# Swapping side chains on a minibinder for an HxlR family regulator

The surface covered by the binder ran from a polar, positively charged stretch of helix and loop to a nonpolar patch of strands and a proline-rich loop. It belongs to the target, an HxlR family transcriptional regulator from Bacteroidales, possibly represented here by a single domain. All structures here were modelled, and every outcome reflects computation rather than measured affinity.

Target sequence: MENQCDKKAFYFQDRVYNCSLNLAIELIGGKWKPMMIYHLKDGALRSSDLQRAMGDISNKMFTQAARELERSNLIERIIYPVIPPKVEYKLTQLGESALPIVLHLADWGAMVSEEHPGNS

Starting binder, 69 residues: GELEKIAEKLVEEIMKGFDNLSNKQMEELLDFITRKAIESYYKKFGKPVDYEKARSIVDSYMYYYLATN

In the starting model, the binder's third helix laid Ile57, Ser60, Tyr61 and Tyr64 on the nonpolar patch, around target Pro84 and Pro85. Binder Glu27 and Asp59 formed salt bridges with target Arg52, while the loop before the binder's second helix met target Ser58, Asn59 and Lys60. Each variant was made by changing the best design so far and was compared with it.

## I57V

I57V, in the binder's third helix, was predicted to be neutral. Valine packed against target Pro84 as isoleucine had, suggesting that the extra carbon contributed little. Ile57 was kept.

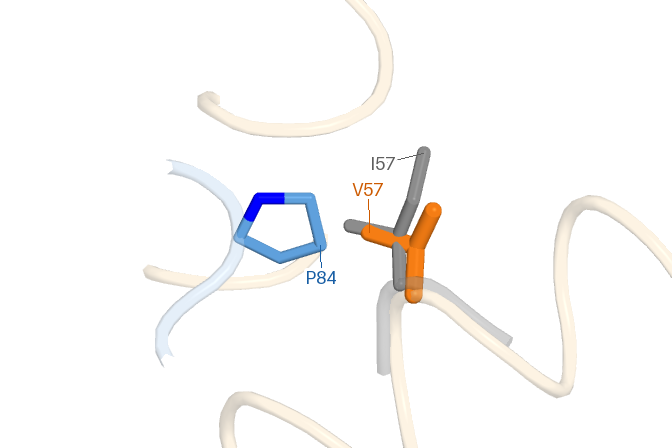
The I57V swap beside target Pro84, with the old side chain gray, the new one orange and target residues blue. The close-ups each come from a single predicted structure, whose polar contacts are dashed; a bond that most other predictions lack is treated as absent in the text.

## N20L and E27T

Together, N20L and E27T scored far below the starting design, and the variant could not be placed reliably on the target. In the binder's loop, Asn20 had hydrogen-bonded to target Ser58; in its second helix, Glu27 had paired with target Arg52. Leucine has no polar group and threonine no charge, so either swap could have been responsible.

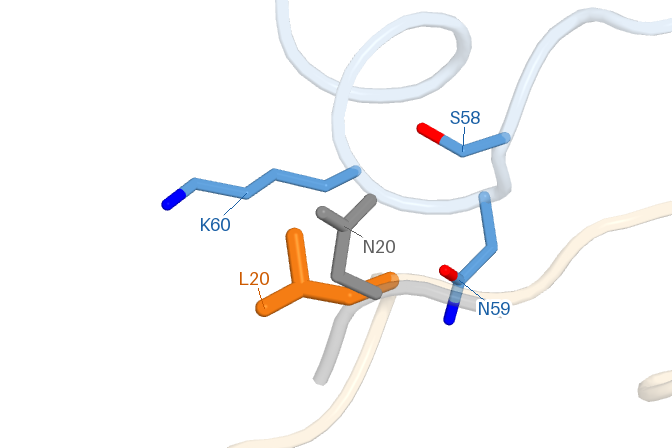
N20L, overlaid on the earlier pose, with target Ser58, Asn59 and Lys60.

## E27I

E27I alone was predicted to impair binding severely, leaving no dependable model of the complex. Isoleucine cannot form a salt bridge with target Arg52, and losing that pairing was the likely cause.

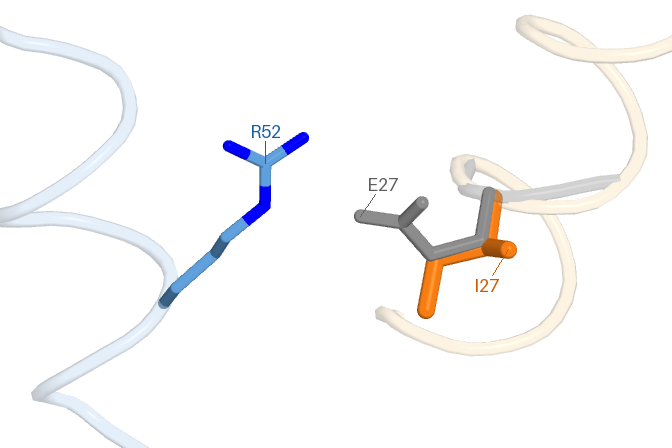
E27I, overlaid on the earlier pose, with target Arg52.

## Y63L and A67E

The variant with Y63L and A67E, both in the third helix, underperformed badly in silico, and its position was uncertain. Binder Tyr63 had rested on target Ser47, Ser48 and Gln51, and binder Ala67 on target Val87. Leucine may have covered too little surface, or glutamate may have put a charge against a nonpolar spot.

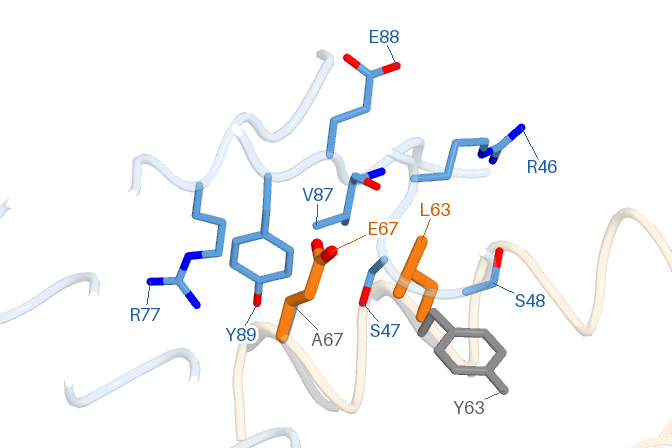
Y63L and A67E, overlaid on the earlier pose, with target residues including Ser47, Ser48, Arg77 and Val87.

## N20D and N69Q

Combining N20D with N69Q was predicted to improve binding. Binder Asp20 kept the hydrogen bond to target Ser58 and added one to the backbone of target Lys60, whose positive charge may also have suited an acid. At the binder's tip, Gln69 made the same backbone hydrogen bond to target Arg67 as Asn69 had. The swaps were not tested separately, and both were carried forward.

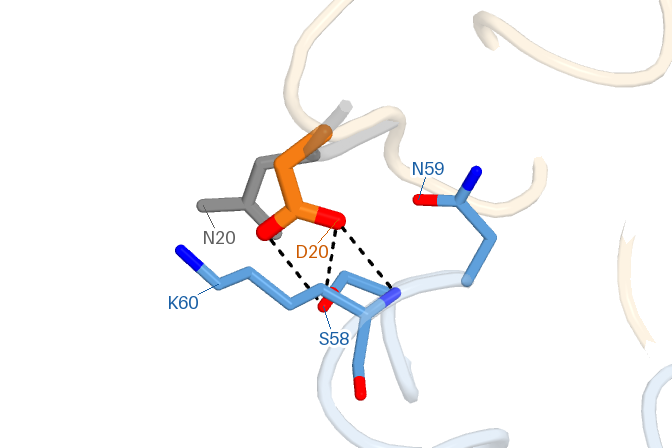
N20D with target Ser58, Asn59 and Lys60.

## D20K and Y63W

D20K with Y63W scored far below the best design so far. Binder Lys20, now matching the charge of target Lys60, held no consistent contact. Binder Trp63 kept the tyrosine's partners and also reached target Phe62, but both salt bridges to target Arg52 disappeared. Charge reversal, ring size or both may have disturbed the fit.

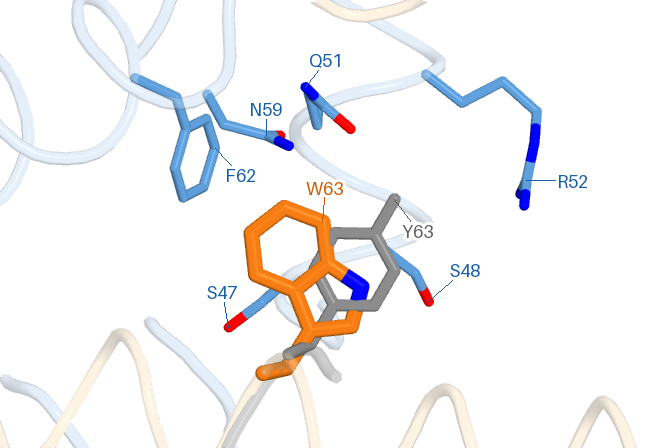
Y63W with target Ser47, Ser48, Gln51, Arg52 and Phe62.

## N23Y and A67G

The pairing of N23Y and A67G was predicted to be highly deleterious and gave no convincing placement. Asn23, in the binder's second helix, had hydrogen-bonded to target Gln51 and the backbone of target Gly55, an arrangement a bulky ring would struggle to copy. Glycine removed the methyl group that had touched target Val87, and it tends to loosen helices. Their shares of the loss remained unknown.

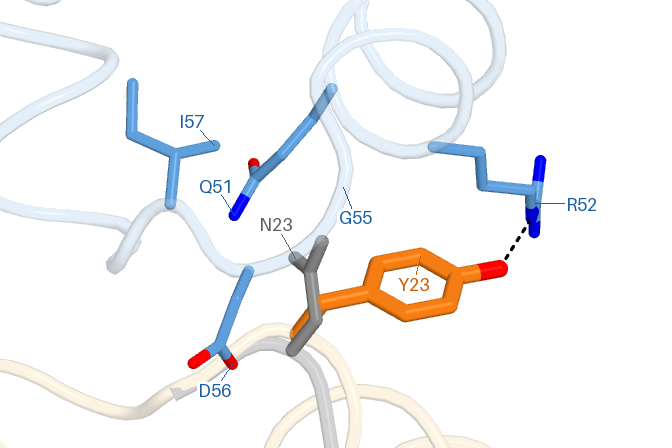
N23Y with target Gln51, Arg52 and Gly55.

## D59E

D59E, in the third helix, outperformed the best design so far in silico and was adopted. Glutamate preserved the salt bridge with target Arg52 and, being one carbon longer, also packed against target Ser48. Binder Asn23 gained packing on target Gln51, and binder Asp20 gained a hydrogen bond to the backbone of target Asn59, while binder Leu21 lost one of its bonds to that residue. Greater reach with the same charge plausibly explained the gain.

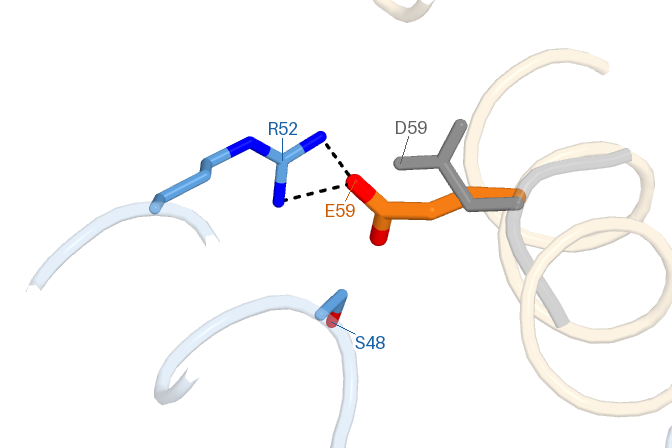
D59E with target Ser48 and Arg52.

## D20P and L21F

A steep drop in predicted binding followed the loop swaps D20P and L21F. Binder Pro20 only grazed the target, giving up the aspartate's hydrogen bonds. Binder Phe21 leaned on target Lys60 but lacked the leucine's backbone bond to target Asn59. The loop seemed to need its hydrogen bonds more than added nonpolar bulk, though neither swap was isolated.

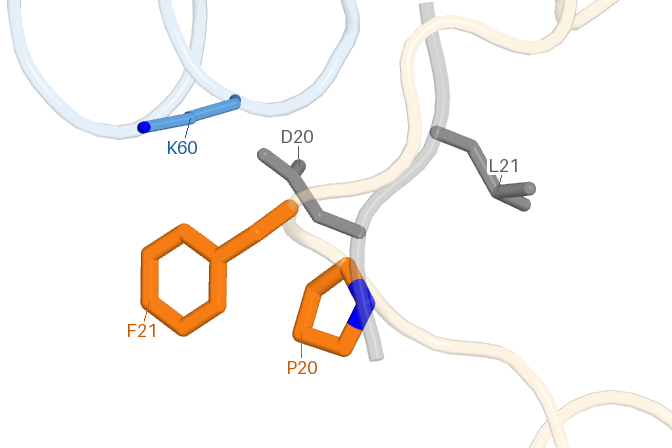
D20P and L21F near target Lys60, with the old binder overlaid on the new pose.

## E27K

The charge reversal E27K scored far below the best design so far. The salt bridge to target Arg52 vanished and lysine found no lasting partner, as expected when two positive groups face each other. Binder Asn23 also stopped packing on target Gln51.

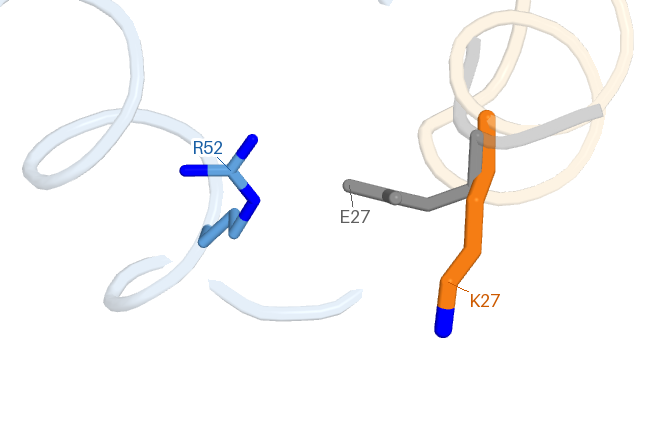
E27K with target Arg52.

## S22T

S22T, in the binder's loop, was predicted to be beneficial, and this variant became the best design so far. Threonine, like serine, only brushed target Ile57 and Ser58, so the contacts did not explain the improvement.

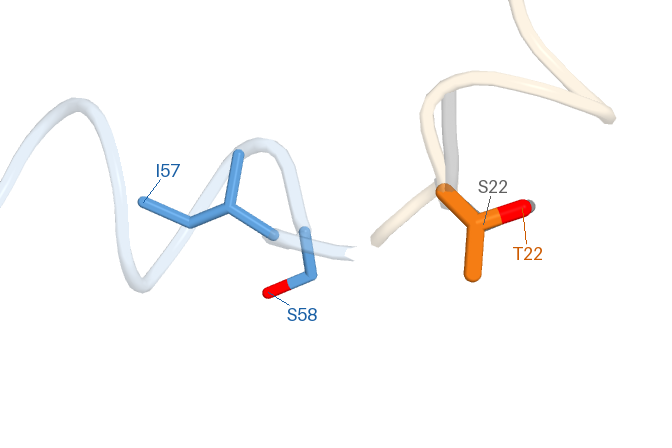
S22T with target Ile57 and Ser58.

## Y61D

With Y61D, the binder underperformed by a wide margin in silico and had no trustworthy placement. Tyr61, in its third helix, had covered target Pro84 and Pro85. Aromatic rings stack well on proline, and a short, charged aspartate was probably a poor substitute on this nonpolar surface.

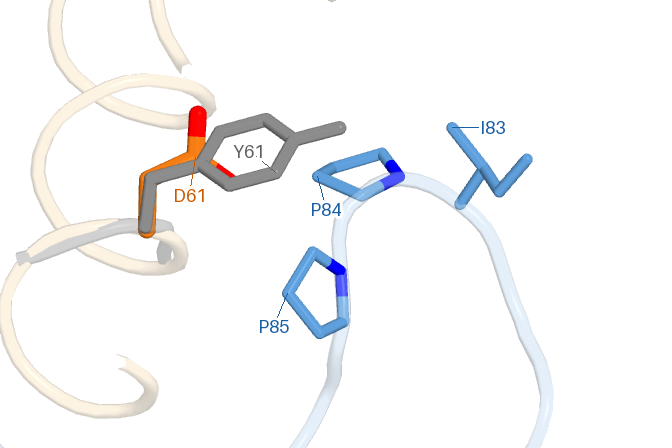
Y61D, overlaid on the earlier pose, with target Ile83, Pro84 and Pro85.

## Y63W

On its own, Y63W was predicted to impair binding greatly. Tryptophan again added target Phe62 to the tyrosine's contacts, but hydrogen bonds shifted elsewhere: binder Asp20 lost its bond to target Asn59, binder Leu21 regained one there, and binder Ala67 lost its backbone bond to target Arg67. The larger ring may have nudged the binder out of position.

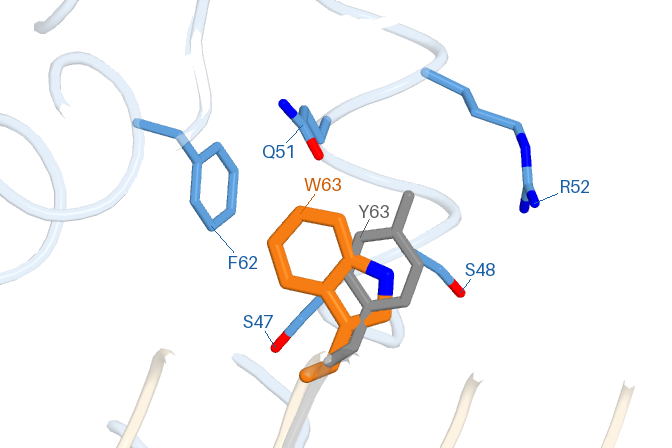
Y63W with target Ser47, Ser48, Gln51, Arg52 and Phe62.

## E59Y and Y63H

The combination of E59Y and Y63H scored far lower, and the model could not settle on a complex. Tyrosine at binder position 59 removed an acid from target Arg52, while histidine offered a smaller ring to target Ser47, Ser48 and Gln51. Either could have weakened this shared area.

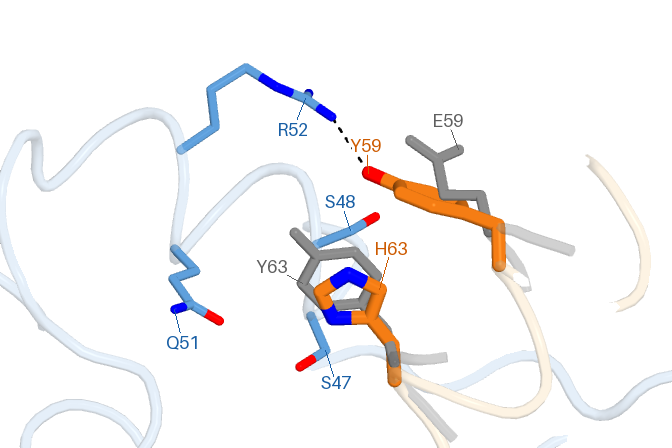
E59Y and Y63H with target Ser47, Ser48, Gln51 and Arg52.

## D20S and I57Q

D20S plus I57Q was predicted to be strongly deleterious, with the binder's position left in doubt. Serine lacks the charge and reach that binder Asp20 had brought to the site around target Lys60. Glutamine, unlike the tolerated valine, put a polar group where binder Ile57 had met target Pro84. The two effects could not be separated.

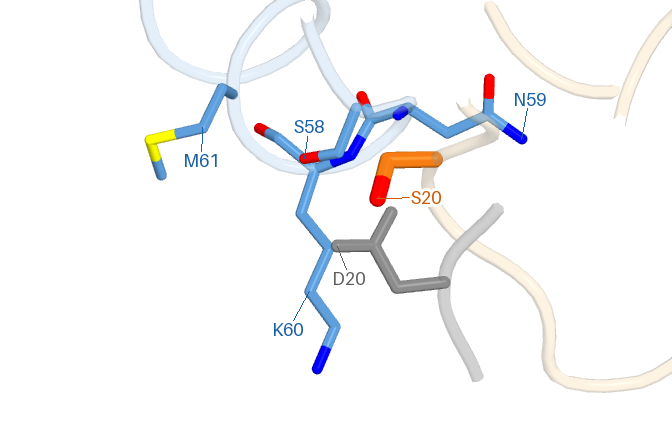
D20S, overlaid on the earlier pose, with target Ser58, Asn59, Lys60 and Met61.

## E27Q

E27Q underperformed in silico, though less severely than the other swaps at this position. Glutamine hardly met target Arg52, and binder Asn23 lost its hydrogen bond to the side chain of target Gln51. Since glutamine has nearly the shape of glutamate, the negative charge itself appeared to matter.

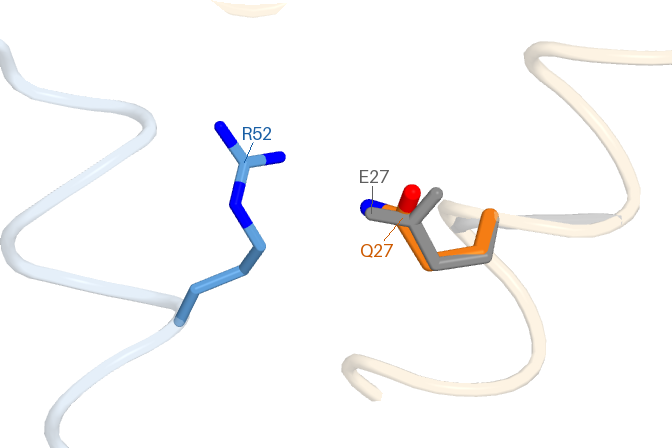
E27Q with target Arg52.

## A67M

A67M scored far below the best design so far. Methionine packed against target Arg77, Ile79 and Val87, but the alanine's backbone bond to target Arg77 was lost. Binder Tyr64 also came away from target Ile79 and Val87, and binder Tyr63 from target Ser47. The longer side chain apparently gained its contacts at its neighbors' expense.

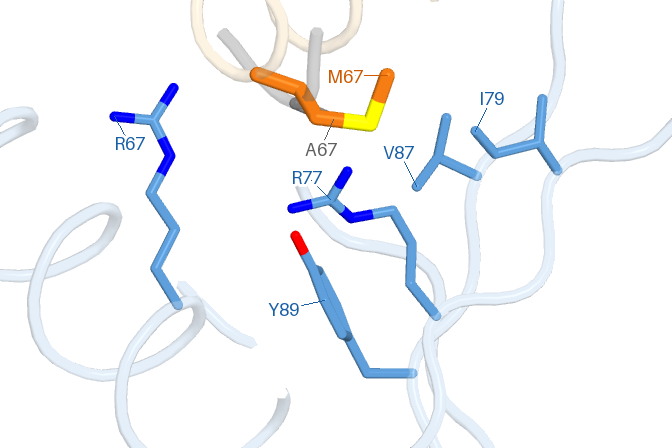
A67M with target Arg67, Arg77, Ile79, Val87 and Tyr89.

## E4R

E4R, in the binder's first helix, was predicted to impair binding sharply. Arginine packed on target Ile83 as glutamate had, yet a salt bridge elsewhere, between binder Asp19 and target Lys60, disappeared. Added positive charge may have been unwelcome near this basic surface, but the local contacts gave no explanation.

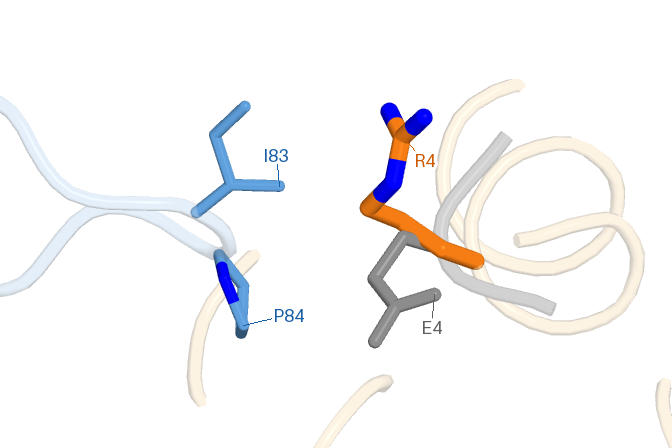
E4R with target Ile83 and Pro84.

## R55V and Y63F

R55V with Y63F, both in the third helix, underperformed heavily in silico. Valine removed a positive charge near target Arg52 and phenylalanine kept the tyrosine's packing partners, so the local contacts did not explain the drop. Farther away, binder Asp19 lost its salt bridge and Asp20 its bonds to the target backbone, although binder Leu21 and Gln69 gained hydrogen bonds. Neither swap could be singled out.

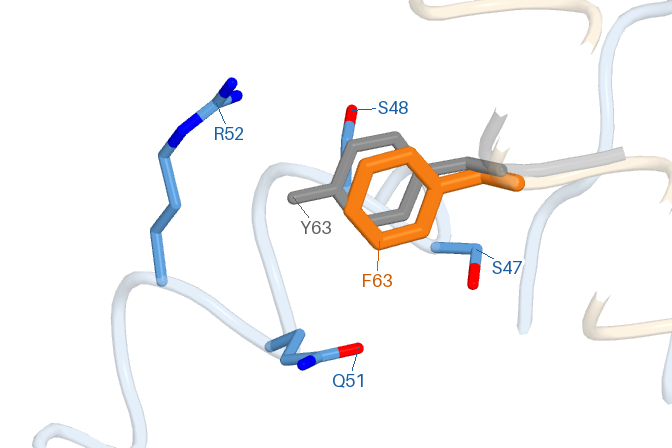
Y63F with target Ser47, Ser48, Gln51 and Arg52.

## What the target wants from a binder

The best design overall carried N20D, S22T, D59E and N69Q. It scored far above the start, with a confidently predicted interface.

Final binder: GELEKIAEKLVEEIMKGFDDLTNKQMEELLDFITRKAIESYYKKFGKPVDYEKARSIVESYMYYYLATQ

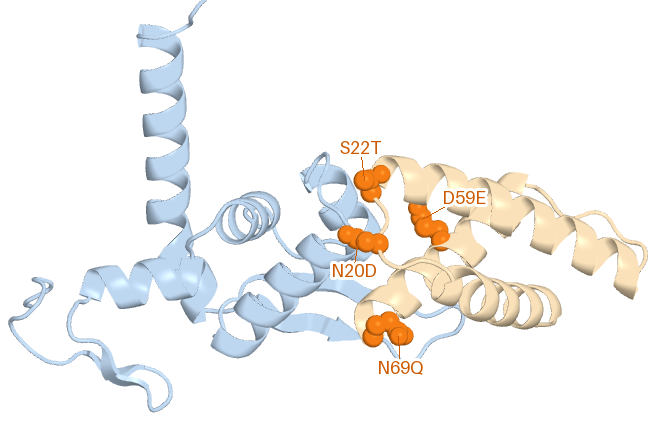
The final complex, with the target pale blue, the binder pale orange and the side chains that differ from the start as orange spheres.

On the target's basic side, the predictions favored acids: glutamate at binder positions 27 and 59, both facing target Arg52, and aspartate at 19 and 20 near target Lys60, although the gain with Asp20 came in a paired swap. Binder Asp20, the Leu21 backbone and Asn23 supplied hydrogen bonds, and threonine was preferred to serine at 22 for unclear reasons.

On the nonpolar side, the predictions favored Tyr61 and either isoleucine or valine at binder position 57 against the target's prolines. A small Ala67 left room for binder Tyr64 to lie on target Ile79 and Val87. Tyrosine remained the choice at binder position 63, though only tryptophan was tested there alone.

The changes to avoid, by these predictions, were removing the acid at binder position 27, putting arginine at 4 or aspartate at 61, and enlarging 63 or 67, where extra local contacts came with losses elsewhere.